The target is L-ectoine synthase from Teredinibacter turnerae: MIVRNLTEARDSNRRIVSPDGNWESTRMLLKDDKMGFSFHITTIYKGADFRMHYQNHLESVYCVRGRGEVETLADGKKYPIEPGTLYILDKHDEHMLRAFEEMEMACVFNPPLNGTEVHNAEGAYELNAEAL

The starting design is a 93-residue minibinder: NEFELTEEEEKEFREALEEFRVEIRKEFEKAVREGKFSGQVFNVAVQRIFMYLVRKHPELFRSSELFRRNFLIMMKAAKEIADEVIEEYRRRQ

This is the structural model for those sequences.
């Protein structure tokens, strides 16, 4: 049996901030837990408006609180997000995510994330090759 | 007010920001000197040092708005320090 508490997890290295500052995520269940999926509690900050694309994972997202919008880039369709909304990126959908109020989301990924993905994100700092 | 720091809290934040600058510079200088500096090294160092300061100063990060604001300030400082460290290394070549 595995039991974890969100408050305790937020006081640990399970809590990460996206390099762009648009969201934070607390990793409640990861690949090493061997469940076949990962489970995260993610806060999308008020006013965030950003592109996301998980190319190697399917994602299911449940809105616990807040208000926003998800837009699929393939066809430009927009879907409102409110408490109780579940949206599923079943085709590795590239999307825009907008928080009109701060949102708290329960996120499930399959296959699971290992917890290092934000550390490997590009764009936070770009080394200028000409400067070396 | 959970969206604003008091004058005393702003002083504490300036101290935390200075500690962040000192530690991030140490990390970047070591990585550059060892030929290991990369975007991944940058991201790992920022995440680790930032979260250490969040735990040390919970009142400064009590709301999502303060958490994000203070992260963005520290991220900007880290980018400036990375530029400085790389330029200093180049002048020694």
């Amino acid at each position: 049996m595995i039991v974890r508490n969100l408050t305790e997890a937020r006081d640990s290295n399970r809590r990460i901030v996206s390099p762009d500052g648009n969201w934070e995520s607390t990793r409640m269940l990861l690949k090493d837990d061997k469940m076949g999926f990962s489970f995260h509690i993610t806060t999308i900050y008020k006013g965030a408006d950003f592109r996301m694309h998980y190319q190697n994972h399917l994602e299911s997202v449940y809105c616990v609180r807040g208000r926003g919008e998800v837009e699929t880039l393939a066809d430009g369709k927009k879907y409102p997000i409110e408490p109780g909304t579940l949206y599923i990126l079943d085709k590795h959908d590239e999307h825009m995510l907008r928080a009109f109020e701060e949102m708290e989301m329960a996120c499930v990924f399959n296959p699971p994330l290992n917890g290092t993905e934000v550390h490997n994100a590009e764009g936070a700092y770009e080394l200028n090759a000409e400067a070396l | 007010n959970e969206f604003e720091l008091t004058e005393e809290e702003e002083k504490e934040f300036r101290e935390a920001l200075e500690e962040f600058r000192v530690e991030i510079r140490k990390e970047f200088e070591k990585a550059v000197r060892e030929g290991k500096f990369s975007g991944q090294v940058f991201n790992v160092a920022v995440q680790r040092i930032f979260m250490y300061l969040v735990r040390k100063h919970p009142e400064l990060f009590r709301s999502s708005e303060l958490f994000r604001r203070n992260f963005l300030i520290m991220m900007k400082a880290a980018k400036e320090i990375a530029d400085e460290v790389i330029e200093e290394y180049r002048r020694r070549q």

The site consists mostly of target loops and short stretches of strand. The binder's helix 4 lies across target Arg15, Val17, Pro19 and Tyr45 and continues to Tyr125, while its helix 2 meets the Val17 backbone and the loop around His119. All structures and binding outcomes here are computed predictions, not measurements. Each mutant is made from the working design, the best one so far, and compared with it.

Taken alone, the S64V mutant may well bind less tightly than the starting design, according to the prediction. Binder Ser64, in helix 4, rests against target Tyr45 and hydrogen-bonds to Glu102. Valine has no hydroxyl, and its branched side chain may fit poorly beside that acid, but the mutant yields no reliable pose in which to check. Serine stays.

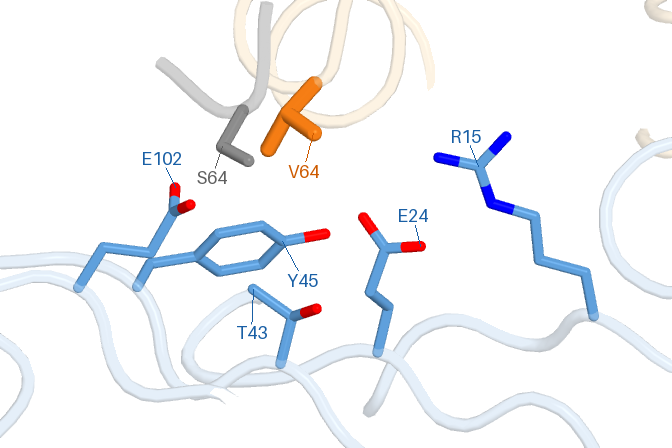
S64V, with the old side chain in gray, the new one in orange, and target residues including Glu24, Tyr45 and Glu102 in blue. Only one of the repeated predictions is pictured each time, with dashes for its possible hydrogen bonds; the text goes by what most predictions agree on, which may be fewer bonds.

When N43Y is modeled, the complex is stabilized. Binder Asn43, in helix 2, hydrogen-bonds to the backbone of target His119 and Ala121. Tyrosine trades these bonds for one to the Val17 backbone and lies against Val17, Pro19 and Val118. The likely advantage is that its ring covers nonpolar surface from two separate target segments while the residue still makes a polar contact. This mutant becomes the working design.

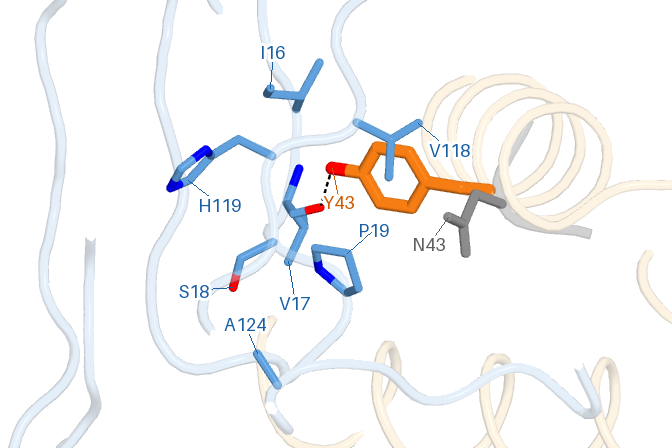
N43Y among target Val17, Pro19, Val118 and His119.

For G39A/L72F, predicted binding is lower. Binder Gly39, in helix 2, has no consistent target contact, and Leu72, in helix 4, only grazes target Asp20 and Gly21. A bulky phenyl ring may suit that polar loop poorly, but with two mutations and no dependable pose, the cause remains open. Neither is kept.

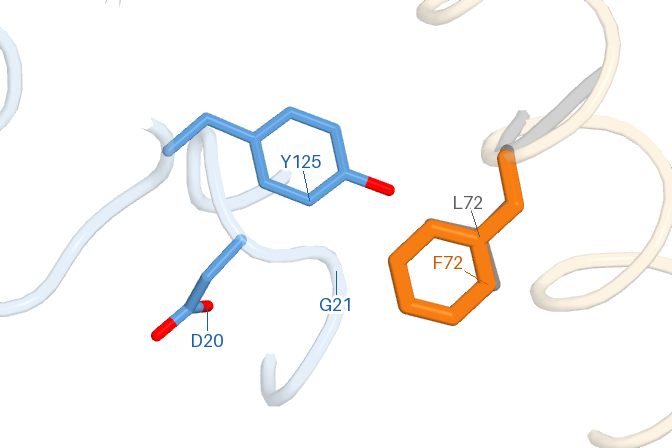
L72F with target Asp20, Gly21 and Tyr125.

Predicted binding after G39P/S64P is unchanged, tentatively. Binder Pro39 gains contact with target Leu127, while Pro64 gives up the hydrogen bond to Glu102 and only brushes that residue and Tyr45. Elsewhere, binder Phe37 reaches target Ala129, and binder Met51 reaches Ser12 and Asn13. These gains may offset the loss, or the serine's bond may matter little. The working design stays as it is.

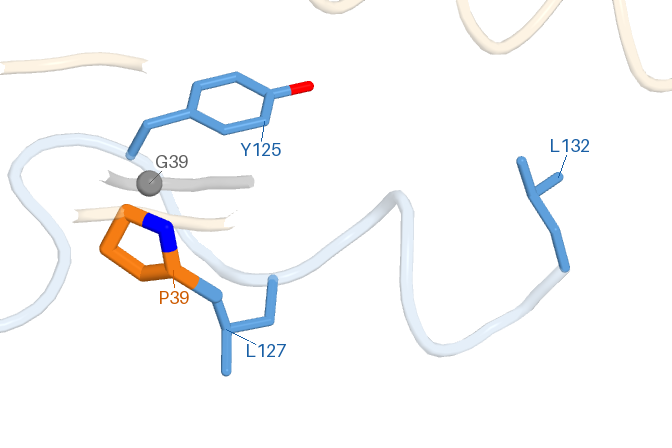
G39P with target Tyr125, Leu127 and Leu132.

With D83T installed, the design is expected to prove an equivalent binder. In the working design, Asp83 of helix 4 has no lasting target contact, so there seems little to lose, and threonine merely skims target Tyr125. The pose shifts: binder Val32 finds target Leu132, among other gains, while binder Phe42 leaves Tyr125 and binder Gln47 loses its bond to the Val17 backbone. The mutation is set aside.

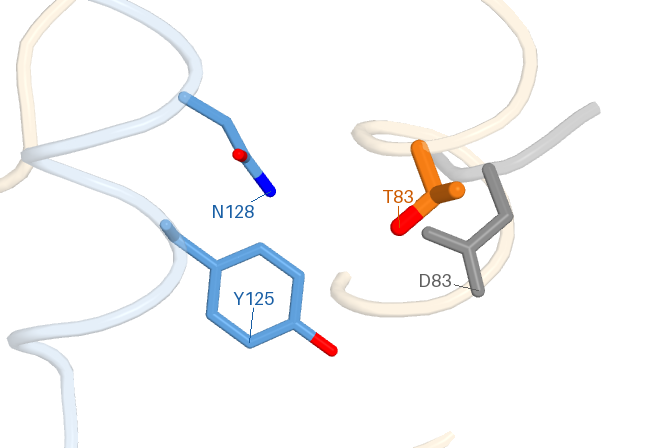
D83T with target Tyr125 and Asn128.

Taken together, Q47N/S64R/L72R may well tighten predicted binding. Where serine offers a hydrogen bond, binder Arg64 forms salt bridges with target Glu24 and Glu102 and leans on Tyr45. Pairing with these acids plausibly outweighs the nearby positive charges of target Arg15 and Arg65. Binder Asn47, in helix 2, keeps glutamine's bond to the Val17 backbone, and Arg72 sits at the fringe of the target's Asp20 loop. Position 64 changes most visibly, but its contribution is not isolated. All three mutations are carried forward.

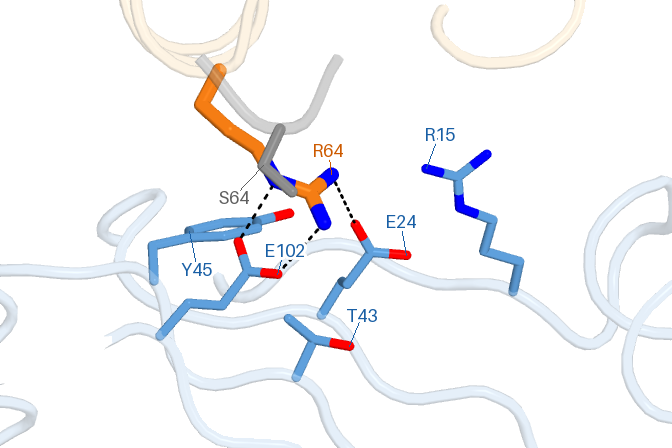
S64R among target Arg15, Glu24, Tyr45 and Glu102.

Modeling F3D/Q40E gives a more stable complex. Binder position 3, in a loop, makes no regular target contact with either side chain. In helix 2, Gln40 touches target Val118, whereas Glu40 lies against Thr116. Both mutations add negative charge, but this small change in contacts does not explain the gain. Both enter the working design.

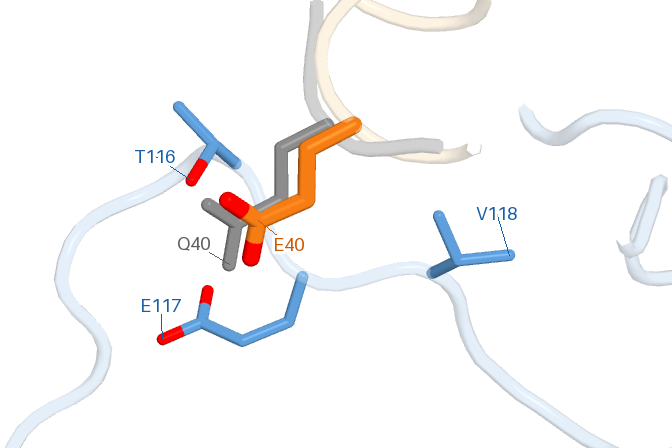
Q40E beside target Thr116, Glu117 and Val118.

For S38F/V44S/K79I, computed binding is much lower. Binder Ser38 is a loop residue without a settled partner, Val44 in helix 2 rests on target Thr116, and Lys79 in helix 4 lightly touches Tyr125. Serine at 44 would offer less nonpolar surface, and isoleucine at 79 replaces a long, charged side chain with a branched, greasy one. The mutant cannot be placed reliably on the target, so these remain possible causes only, and the set is dropped.

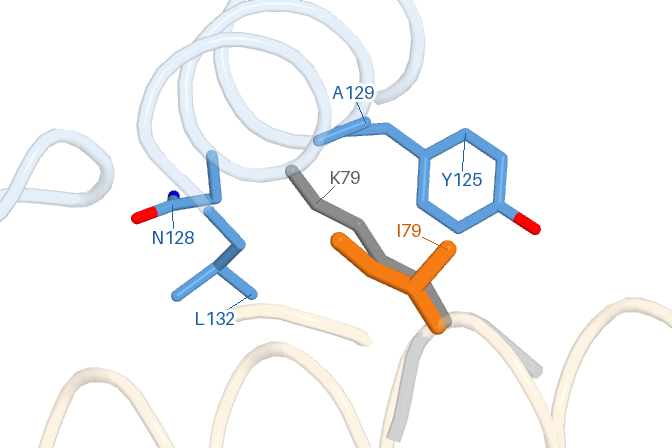
K79I with target Tyr125, Asn128, Ala129 and Leu132.

After F42V/R72K, modeled binding appears unchanged. Valine at binder position 42, in helix 2, still meets target Tyr125, suggesting that this contact does not require a ring. Lys72 loses the hydrogen bond that Arg72 now makes to the Asp20 backbone, and binder Asp83 loses the one it now makes to Tyr125. New contacts from binder residues 37 to 39 to target Ala129 and Glu130 may compensate. The working design keeps Phe42 and Arg72.

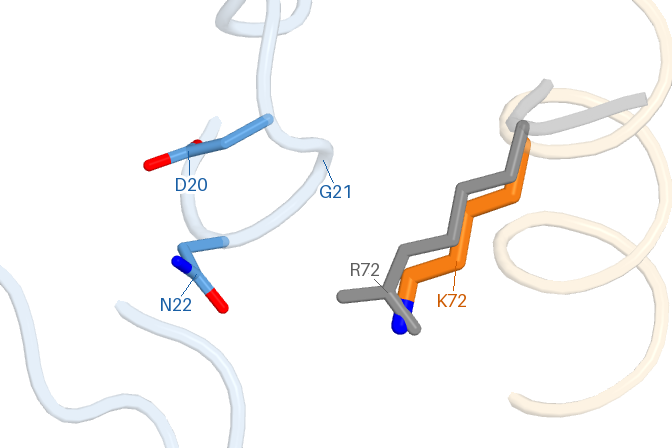
R72K beside target Asp20, Gly21 and Asn22.

With R55K/F71T installed, the design is predicted to be a far inferior binder. Binder Arg55, in helix 2, has only a glancing contact with target Asp11, and lysine preserves its charge. Phe71, in helix 4, spreads across target Val17, Ser18 and Gly21, a surface that threonine is probably too small to cover. Losing the ring is the likelier cause, though the mutations are not tested separately and no trustworthy pose emerges. Both are discarded.

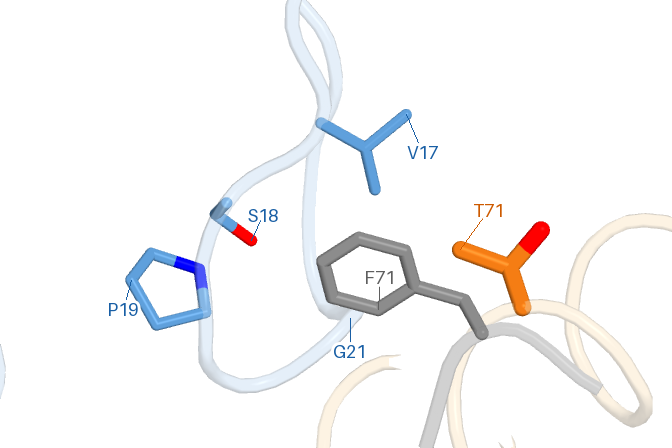
F71T with target Val17, Ser18, Pro19 and Gly21.

The A16V/G39A mutant may well bind more tightly than the working design, as modeled. Binder position 16, in helix 1, has no steady target partner before or after, and Ala39, like glycine, only brushes target Val118, Tyr125 and Leu127. Elsewhere, binder Lys79 gains a hydrogen bond to the Gly123 backbone. Alanine generally favors a helix more than glycine does, so the effect could be indirect. However, G39A also appears in the unsuccessful pairing with L72F, so any benefit may depend on context. Both mutations are kept.

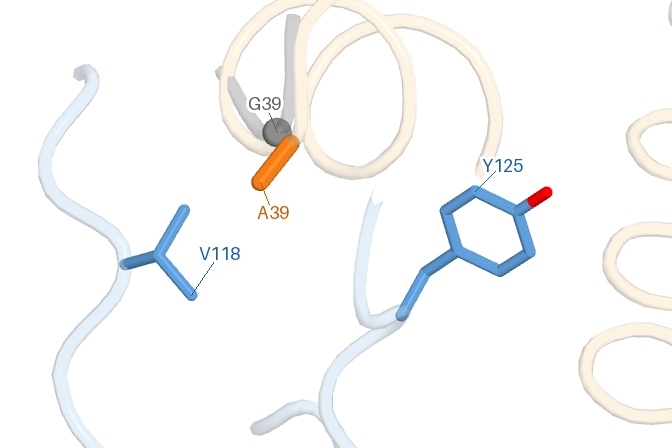
G39A near target Val118 and Tyr125.

When E40L/M51D/R68Q is modeled, the complex is strongly destabilized. Binder Leu40 still touches target Thr116 but cannot hydrogen-bond to it as Glu40 now does. In helix 2, Asp51 exchanges methionine's packing against Arg15 and Ile16 for a salt bridge to Arg15. In helix 4, Gln68 holds on to target Gly21 and Tyr45 but lacks arginine's bonds to Asn22 and the Lys46 backbone. Binder Met75 also leaves target Pro19. The salt bridge and other new contacts apparently cannot repay these losses, and none of the mutations is retained.

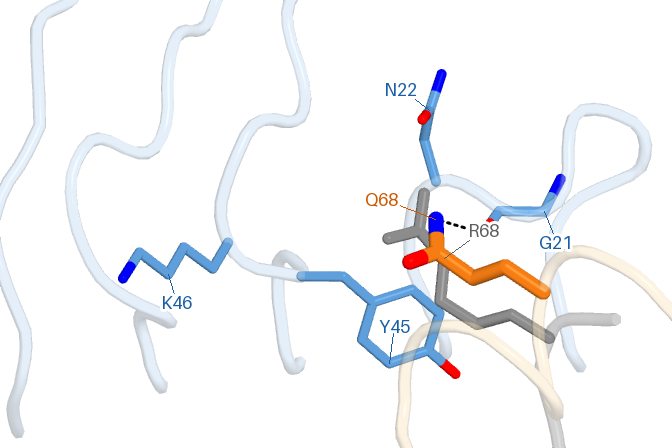
R68Q among target Gly21, Asn22, Tyr45 and Lys46.

For F37L/D83E, expected binding is lower. The binder's loop residue Phe37 lies against target Tyr125 and Leu127, whereas Leu37 instead makes a backbone-to-backbone hydrogen bond with Ala129. Glu83 keeps aspartate's charge but loses its bond to Tyr125, and binder Phe42 and Lys79 also let go of that ring. Loosening the cluster around Tyr125 probably costs more than the new contacts nearby return. The pair is not adopted.

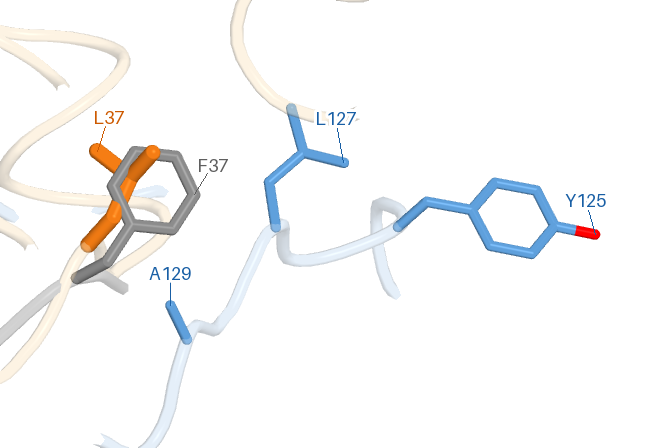
F37L with target Tyr125, Leu127 and Ala129.

Predicted binding after R64Y/R72L is, tentatively, much reduced. Binder Tyr64 keeps contact with target Tyr45 and hydrogen-bonds to Asn22, but being neutral, it cannot replace the salt bridges to Glu24 and Glu102. Leu72 forfeits the bond to the Asp20 backbone and hardly reaches Pro19. The pose shifts, and binder Tyr43 no longer packs against target Val17. The two arginines may help hold the binder in register, though their shares cannot be separated. Both arginines stay.

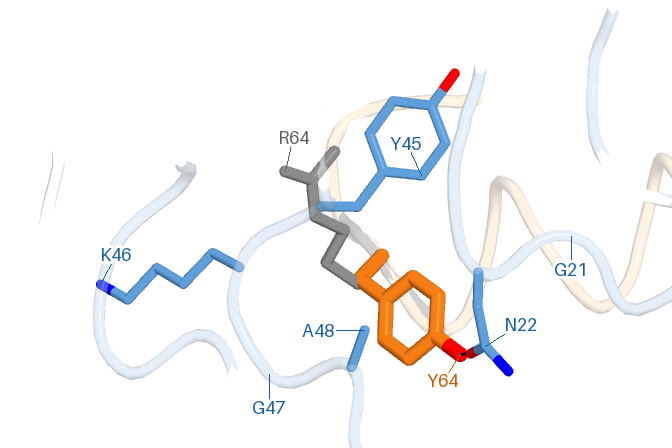
R64Y, with the old binder laid onto the new pose, near target Asn22, Tyr45, Gly47 and Ala48.

The best design overall carries F3D/A16V/G39A/Q40E/N43Y/Q47N/S64R/L72R. It is predicted to bind far better than the start, with moderate confidence in the modeled interface.

Its sequence is: NEDELTEEEEKEFREVLEEFRVEIRKEFEKAVREGKFSAEVFYVAVNRIFMYLVRKHPELFRSRELFRRNFRIMMKAAKEIADEVIEEYRRRQ

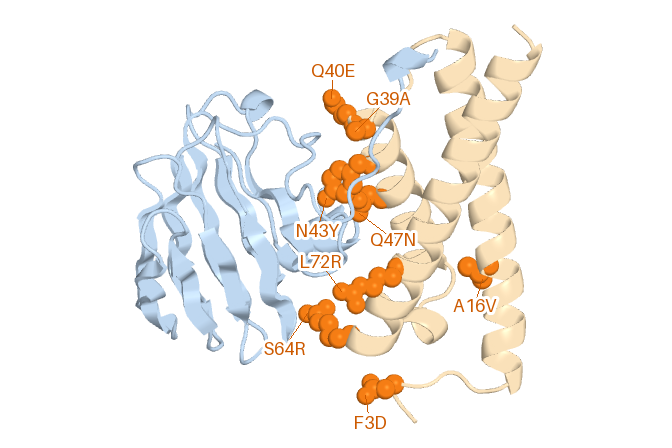
The final complex, with the target in pale blue, the binder in pale orange, and side chains that differ from the start as orange spheres.

The predictions favor a binder that covers the target's Val17 to Pro19 stretch with large aromatic or nonpolar side chains: Tyr43, Phe67, Phe71 and Met75. Tyr43 has the cleanest support, since it improves the design on its own. Alongside them, an amide at binder position 47 bonds to the Val17 backbone, Met51 lies over target Arg15 and Ile16, and binder Glu40 and Val44 meet Thr116.

Near target Tyr45, the models prefer long, positively charged hydrogen-bond donors: binder Arg64 for Glu24 and Glu102, and Arg68 for Asn22 and the neighboring backbone. Binder position 72 appears to accept arginine or lysine. Around target Tyr125, they favor binder Phe37, Lys79 and Asp83, with a nonpolar residue at 42.

The changes to avoid, inferred mostly from combined mutations, are shrinking binder Phe71, removing the charge at 64 or 68, placing hydrophobic residues at the hydrogen-bonding positions 40, 72 and 79, and giving up established packing at 37 or 51 for a new polar contact.